User: How can a nanobody grip a protein surface rich in charged and polar side chains, which water already solvates well? The target is an Ssb-like single-stranded DNA binding protein with an OB fold.

Target: MLSEVLSLAKINELKIGMRNVSLRAKIVELPEPRSVKTKLGYKTQVATATVEDESGKIKLTLWGKQMQKIGEGDTVEIRGGYLTEFRGELQLNVAREGEIKAIR

Starting nanobody: QVQLVESGGGLVQAGGSLRLSCGASGTTFSINRMGWYRQASGKQRELVASIAIEGRIYYADSVKGRFTISRDNAKNTVYLQMNSLKPEDTAVYYCKAFQFANDIWSTYWGQGTQVTVSS

The two are predicted to dock like this:
């Protein structure tokens, strides 16, 4: 049963440690993915995108399968986002139980 | 190895039209997203328009209503119809392809084609 109304956060409201974030933003930059290998030997690719809403920009980490149906210029909706920090810069991530999809 | 070849650039008067084409060769796999970028002298390269294989389209605000992107998936070819051209549209136009093949994402760029719009 869906008992909770999801409210969309704005990028300028995001802080380190937040979880279960819902967000709508435009992918304004998606650089070439980097190849990486997991400990189990699987090859995958990762890219750090930049997404933007009316309140600001944030880096978004995307992994191989997440990039299949999204790209630069898309407006995306994220559910189950969580925030981390790398070298003083806030990073948005999508949890395994979360979702990213293009809505336009 | 995938290669992108742009064509259709040239010199045109303001208010005129051009149609750019970009064909991909060297692959039998579909190309997931193709797009057009442009770089004016002294400026950063910017996304103009893109089209996904399933048909989802993006346009930069500066070209909406004047430019139309389309693709022929059977030929792995993308087109940009540019109408009502302005001097501000003068730039080198680059084709980009983003492809998932053999479990790897790859990005390809064309060499660019010059579009010059005179007043």
């Amino acid at each position: 049963m869906l008992s909770e109304v999801l409210s969309l956060a704005k990028i300028n409201e995001l802080k380190i440690g937040m979880r279960n974030v819902s967000l709508r933003a435009k992918i304004v930059e998606l650089p070439e993915p980097r190849s990486v290998k997991t400990k189990l030997g699987y090859k995958t690719q990762v890219a750090t995108a930049t997404v933007e809403d009316e309140s600001g920009k944030i880096k978004l980490t995307l992994w191989g399968k997440q990039m299949q149906k999204i790209g630069e210029g898309d407006t995306v909706e994220i559910r189950g986002g969580y925030l981390t920090e790398f070298r003083g810069e806030l990073q948005l991530n999508v949890a395994r139980e979360g979702e990213i999809k293009a809505i336009r | 190895q995938v290669q992108l070849v742009e064509s259709g650039g040239g010199l045109v008067q303001a208010g005129g039209s051009l149609r750019l084409s970009c064909g991909a060769s060297g692959t039998t796999f579909s190309i997931n997203r193709m797009g057009w970028y442009r770089q004016a002298s002294g400026k950063q390269r910017e996304l103009v328009a893109s089209i996904a294989i399933e048909g989802r389209i993006y346009y930069a605000d500066s070209v909406k209503g004047r430019f139309t992107i389309s693709r022929d998936n059977a030929k792995n070819t993308v087109y940009l119809q540019m109408n009502s051209l302005k001097p501000e549209d003068t730039a080198v136009y680059y084709c980009k392809a983003f492809q998932f093949a053999n479990d790897i994402w790859s990005t390809y760029w064309g060499q660019g084609t010059q579009v010059t719009v005179s007043s």

Advisor: Its contacts must repay the cost of displacing that water. All structures and binding effects discussed here are computed, not measured. Numbering runs sequentially along each chain, rather than by an antibody scheme.

User: Call the best design so far the parent. What does the substitution R56S in the binder's CDR2 do?

Advisor: The starting design has no reliable pose, so R56's contacts are unknown. The step is predicted to weaken binding. The variant cannot be placed confidently either, leaving the cause open.

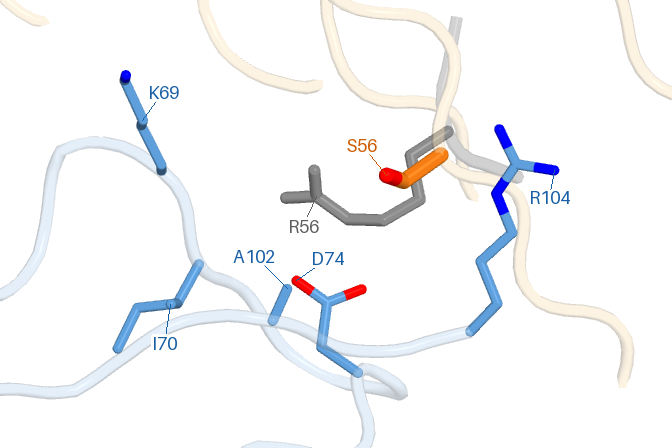
R56S, with the old side chain gray, the new one orange, and target K69, D74 and R104 blue. Throughout, dashed lines are the polar contacts of just the one model drawn; the text counts only contacts that most of the models share.

User: What about S50I and R56W in CDR2, with K96E and T107L in CDR3?

Advisor: None of the old residues has known partners. The combination is a predicted loss, again without a trustworthy pose to explain it.

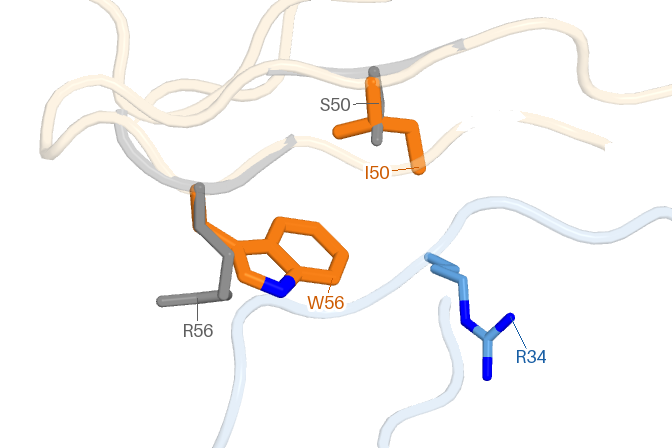
R56W and S50I with target R34, the old binder overlaid on the new pose.

User: And E54D in CDR2, with F98M, I104F and T107D in CDR3?

Advisor: Their original contacts are equally uncertain. The calculation disfavors the set, and the binding geometry stays unresolved.

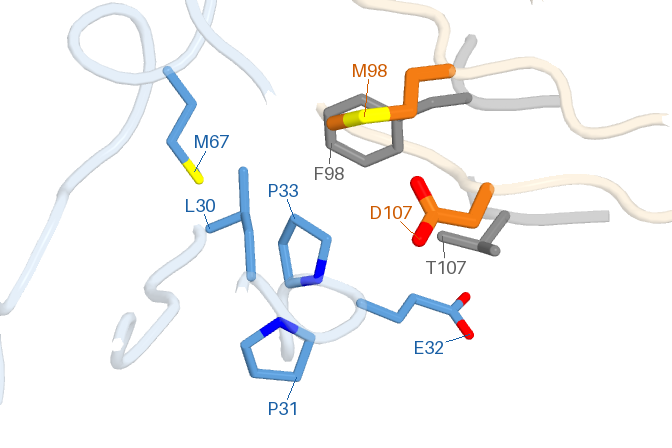
T107D and F98M with target E32, P33 and M67.

User: What does W105M do in CDR3?

Advisor: W105 has no assignable contacts. Replacing it gives a large predicted gain and a new parent. In the now credible pose, M105 makes a backbone hydrogen bond to target Q45 and lies against Q45, G64 and M67. Flexible methionine plausibly fits where a broad, rigid indole cannot.

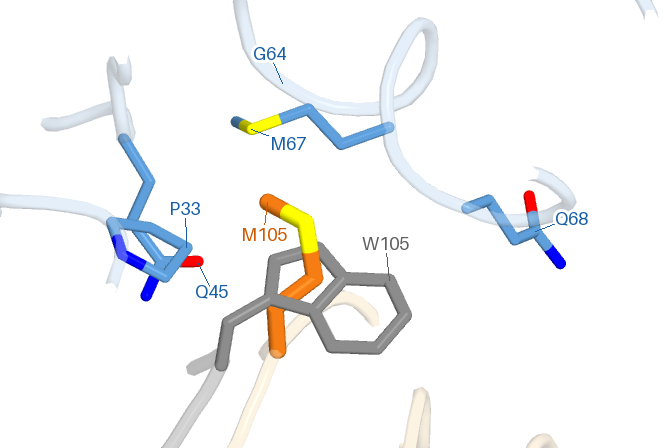
W105M with target Q45, G64 and M67.

User: Next, E54D, Y58S, F98D and T107N together?

Advisor: E54 has no stable partner, while Y58 rests on target K26 and G73, F98 on target Q68, and T107 on target E32. Predicted binding is stronger, and all four carry forward.

S58 hydrogen-bonds to the target's G73 backbone, N107 still meets E32, and neither new aspartate makes a lasting contact. Binder I104 gains target Q45, while M105 shifts its packing from target Q45 and G64 to P33 and Q68. The hydrogen bond or the repacking may help, but no single substitution can be credited.

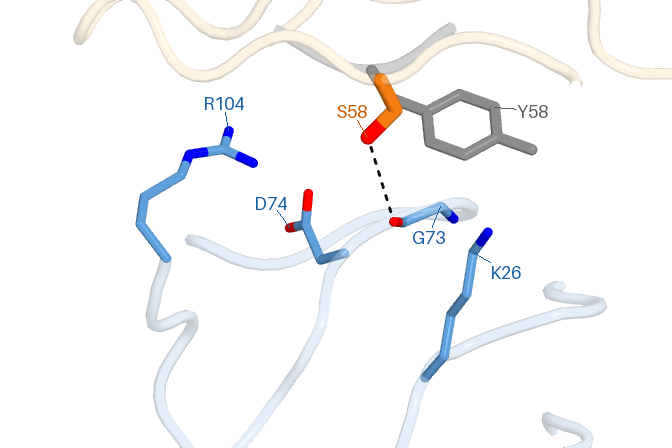
Y58S with target K26, G73 and D74.

User: How does R56G fare?

Advisor: Here R56 hydrogen-bonds to the target's K69 backbone, pairs with its D74, and contacts its A102 and R104. Removing the side chain is predicted to strengthen binding, and this becomes the parent. G56 only grazes target R104, which forms a salt bridge with binder D54. Clearing bulk and positive charge beside R104 may help. Serine offered no such benefit, but in a design with no settled pose.

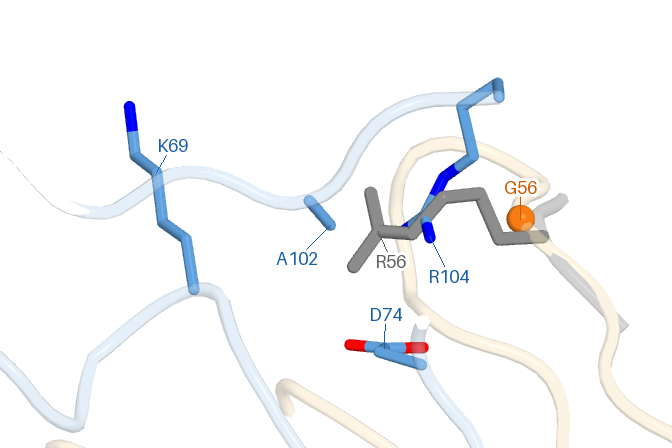
R56G with target K69, D74, A102 and R104.

User: What about F100L in CDR3?

Advisor: F100 lies against K65 and Q68 in a target helix. The substitution is predicted to be deleterious. Leucine keeps only Q68, and binder M105 loses target M67. A flat ring probably spans this patch better.

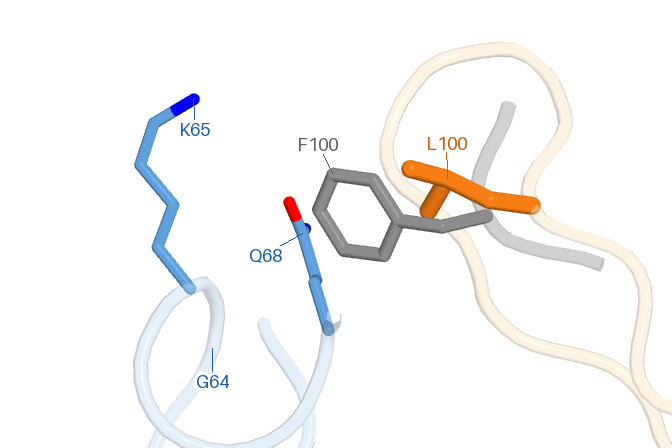
F100L with target G64, K65 and Q68.

User: And R33S in CDR1?

Advisor: R33 contacts target G71 and forms a salt bridge with target D74, though near the positive R104. Predicted binding is far weaker, and the pose becomes unreliable. The salt bridge and packing seem to outweigh any repulsion, and serine lacks both charge and reach.

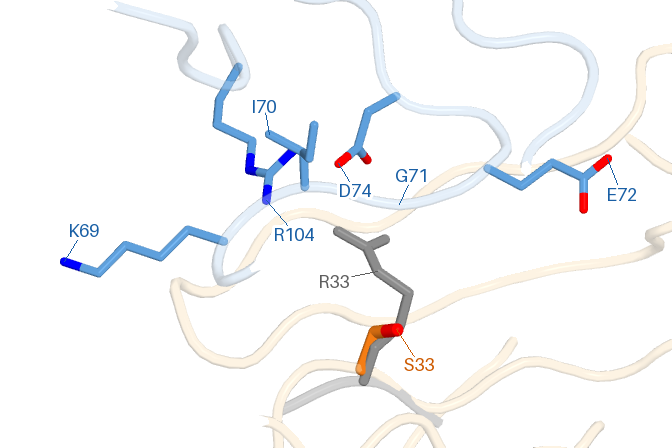
R33S overlaid on the parent's pose, with target G71, D74 and R104.

User: What happens with M105N?

Advisor: M105 nestles against target P33, M67 and Q68, its backbone bonded to Q45. The result is a predicted loss. Asparagine keeps that bond and M67, and adds hydrogen bonds to target Q45 and the G64 backbone, while binder W109 gains one to target E32. However, N105 misses P33 and Q68, and binder I104 leaves Q45. The added bonds probably cannot repay desolvation and lost packing.

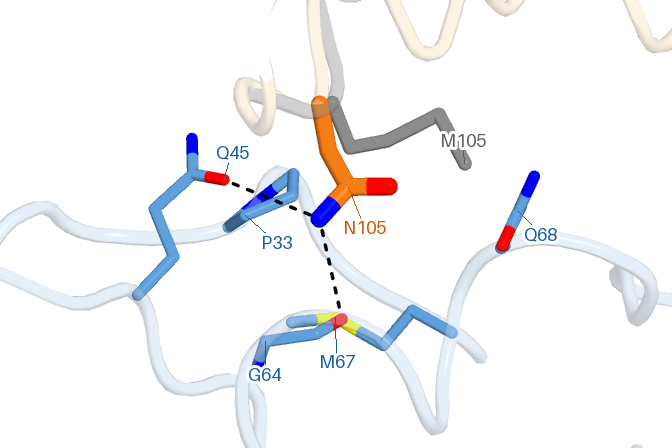
M105N with target P33, Q45, G64, M67 and Q68.

User: Suppose N32H, R33K, I104G and N107D come together?

Advisor: On the target, N32 brushes Q68, R33 engages G71 and D74, I104 meets Q45, and N107 meets E32. The set is strongly disfavored by the calculation, and no dependable pose remains. Lysine may not reproduce arginine's geometry, glycine removes packing, and aspartate could repel E32, but these effects cannot be separated.

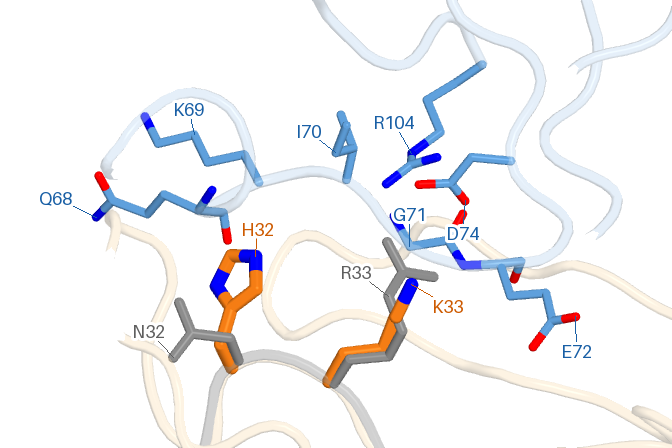
R33K and N32H overlaid on the parent's pose, with target Q68, G71 and D74.

User: How about F100Y?

Advisor: F100 covers target K65 and Q68. Adding the hydroxyl is predicted to be neutral, so the parent stays. Tyrosine keeps both contacts, although binder I104 loses target Q45. Compared with leucine, this suggests that the ring is what matters.

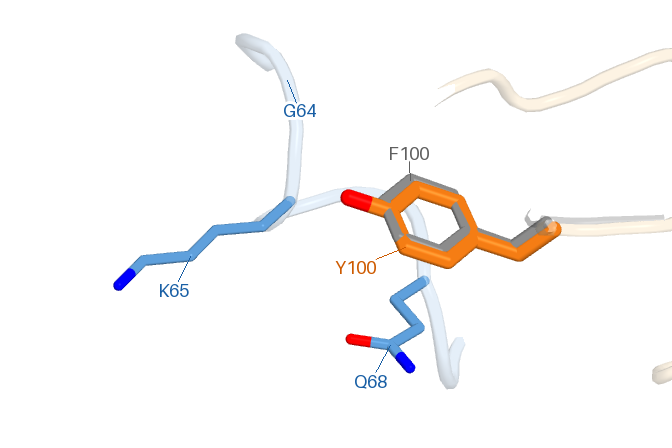
F100Y with target G64, K65 and Q68.

User: What of G56Y, I104Y, M105L and N107Q?

Advisor: On the target, G56 grazes R104, I104 meets Q45, M105 sits against P33, M67 and Q68, and N107 touches E32. Together the substitutions are predicted to weaken binding. Y56 leans on target R104 and Y104 retains Q45, but L105 loses Q68 and Q107 only skims target L30 through P33. Looser CDR3 packing may contribute, though no substitution is isolated here.

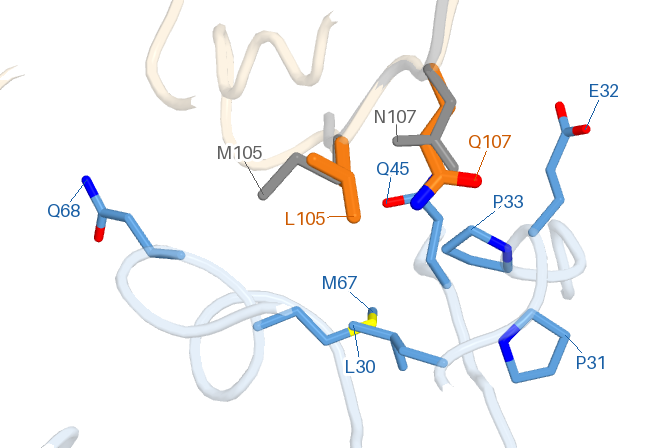
M105L and N107Q with target E32, P33, M67 and Q68.

User: And G56Y alone?

Advisor: G56 has only glancing contact with target R104. Predicted binding is weaker with tyrosine. It contacts target D74, A102, I103 and R104 and hydrogen-bonds to the T75 and I103 backbones. Binder S58 gains a bond to target D74, but framework L47 loses target E72. The ring may nudge the binder out of position, though the contacts alone do not explain the loss.

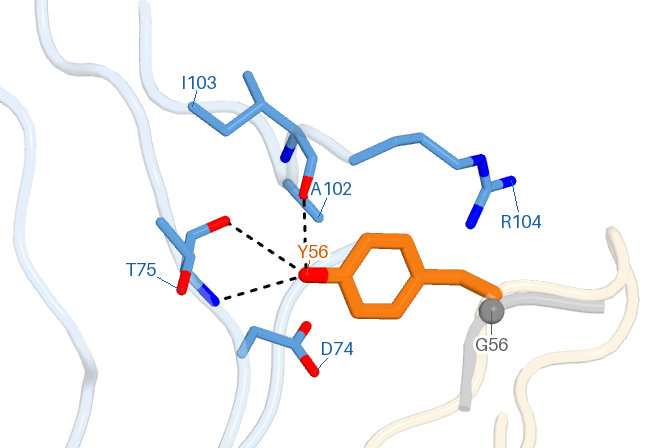
G56Y with target D74, T75, A102, I103 and R104.

User: What does M105Y do?

Advisor: Methionine spans target P33, M67 and Q68. The calculation disfavors tyrosine, which keeps P33, M67 and the backbone bond to Q45 but misses Q68. Binder L47 and I104 also lose target E72 and Q45, respectively, suggesting that the rigid ring disturbs the wider fit.

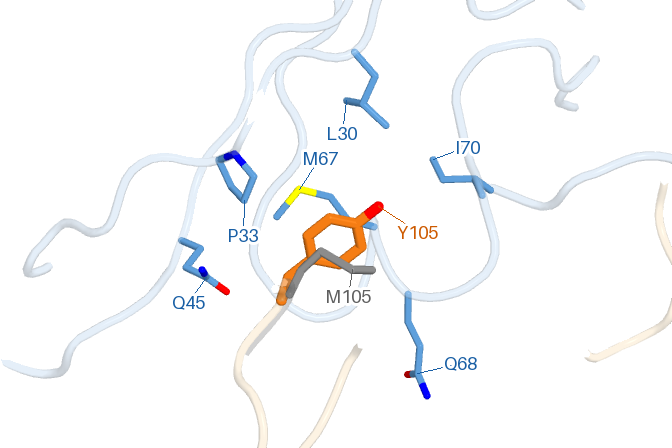
M105Y with target P33, Q45, M67 and Q68.

User: And M105I?

Advisor: The same methionine contacts are at stake, and the step is a predicted loss. Isoleucine holds target P33, M67 and the Q45 bond, but not Q68. Binder S58 gains a bond to target D74, while I104 loses target Q45. Hydrophobicity alone seems insufficient without methionine's unbranched reach.

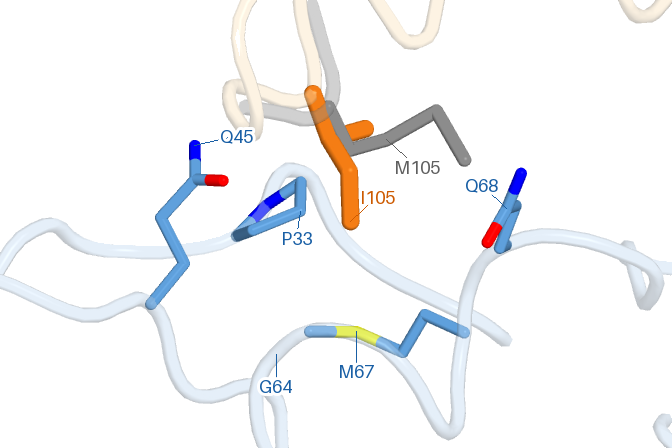
M105I with target P33, Q45, M67 and Q68.

User: How does M105T compare?

Advisor: Again the parent's side chain touches target P33, M67 and Q68. Threonine is predicted to weaken binding greatly. Of those partners only P33 remains, although the backbone bond to Q45 persists and binder S58 bonds to target D74. A short, branched, polar side chain probably leaves this patch poorly covered.

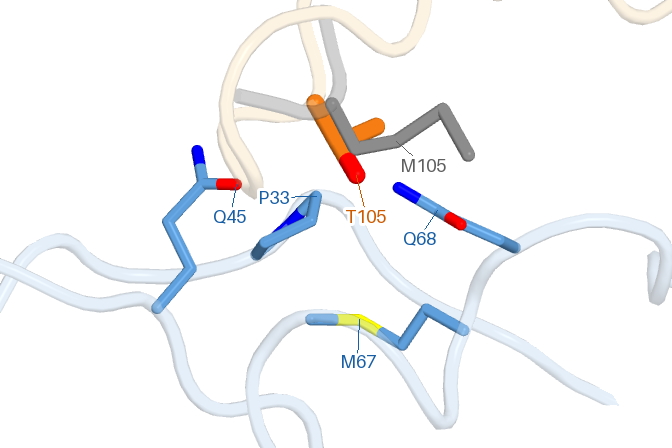
M105T with target P33, Q45, M67 and Q68.

User: Which design is best overall?

Advisor: The one carrying E54D, R56G, Y58S, F98D, W105M and T107N. Its modelled interface is confident, and its predicted binding is far stronger than the starting design's.

Its sequence: QVQLVESGGGLVQAGGSLRLSCGASGTTFSINRMGWYRQASGKQRELVASIAIDGGISYADSVKGRFTISRDNAKNTVYLQMNSLKPEDTAVYYCKADQFANDIMSNYWGQGTQVTVSS

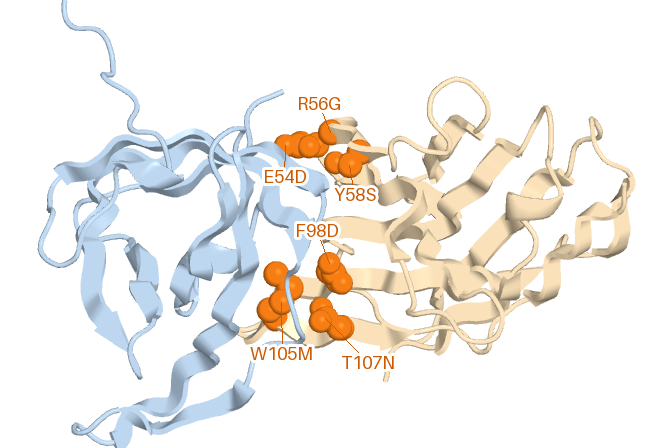
The whole complex, with the target pale blue, the binder pale orange, and side chains changed from the start as orange spheres.

User: So what does this target want from a binder?

Advisor: The predictions favor a long, flexible, nonpolar methionine at binder position 105, against target P33, M67 and Q68, with its backbone bonded to Q45. They also favor arginine at 33, paired with target D74, an aromatic ring at 100 across target K65 and Q68, and glycine at 56.

Supporting contacts, not tested individually, join binder D54 to target R104, S58 to target G73, I104 to target Q45, N107 to target E32, and framework Y37 and L47 to target E72.

The calculations argue against bulk at 56, serine at 33, leucine at 100, and aromatic, branched or short polar residues at 105. Extra hydrogen bonds bring no predicted gain in the single substitutions that also give up packing.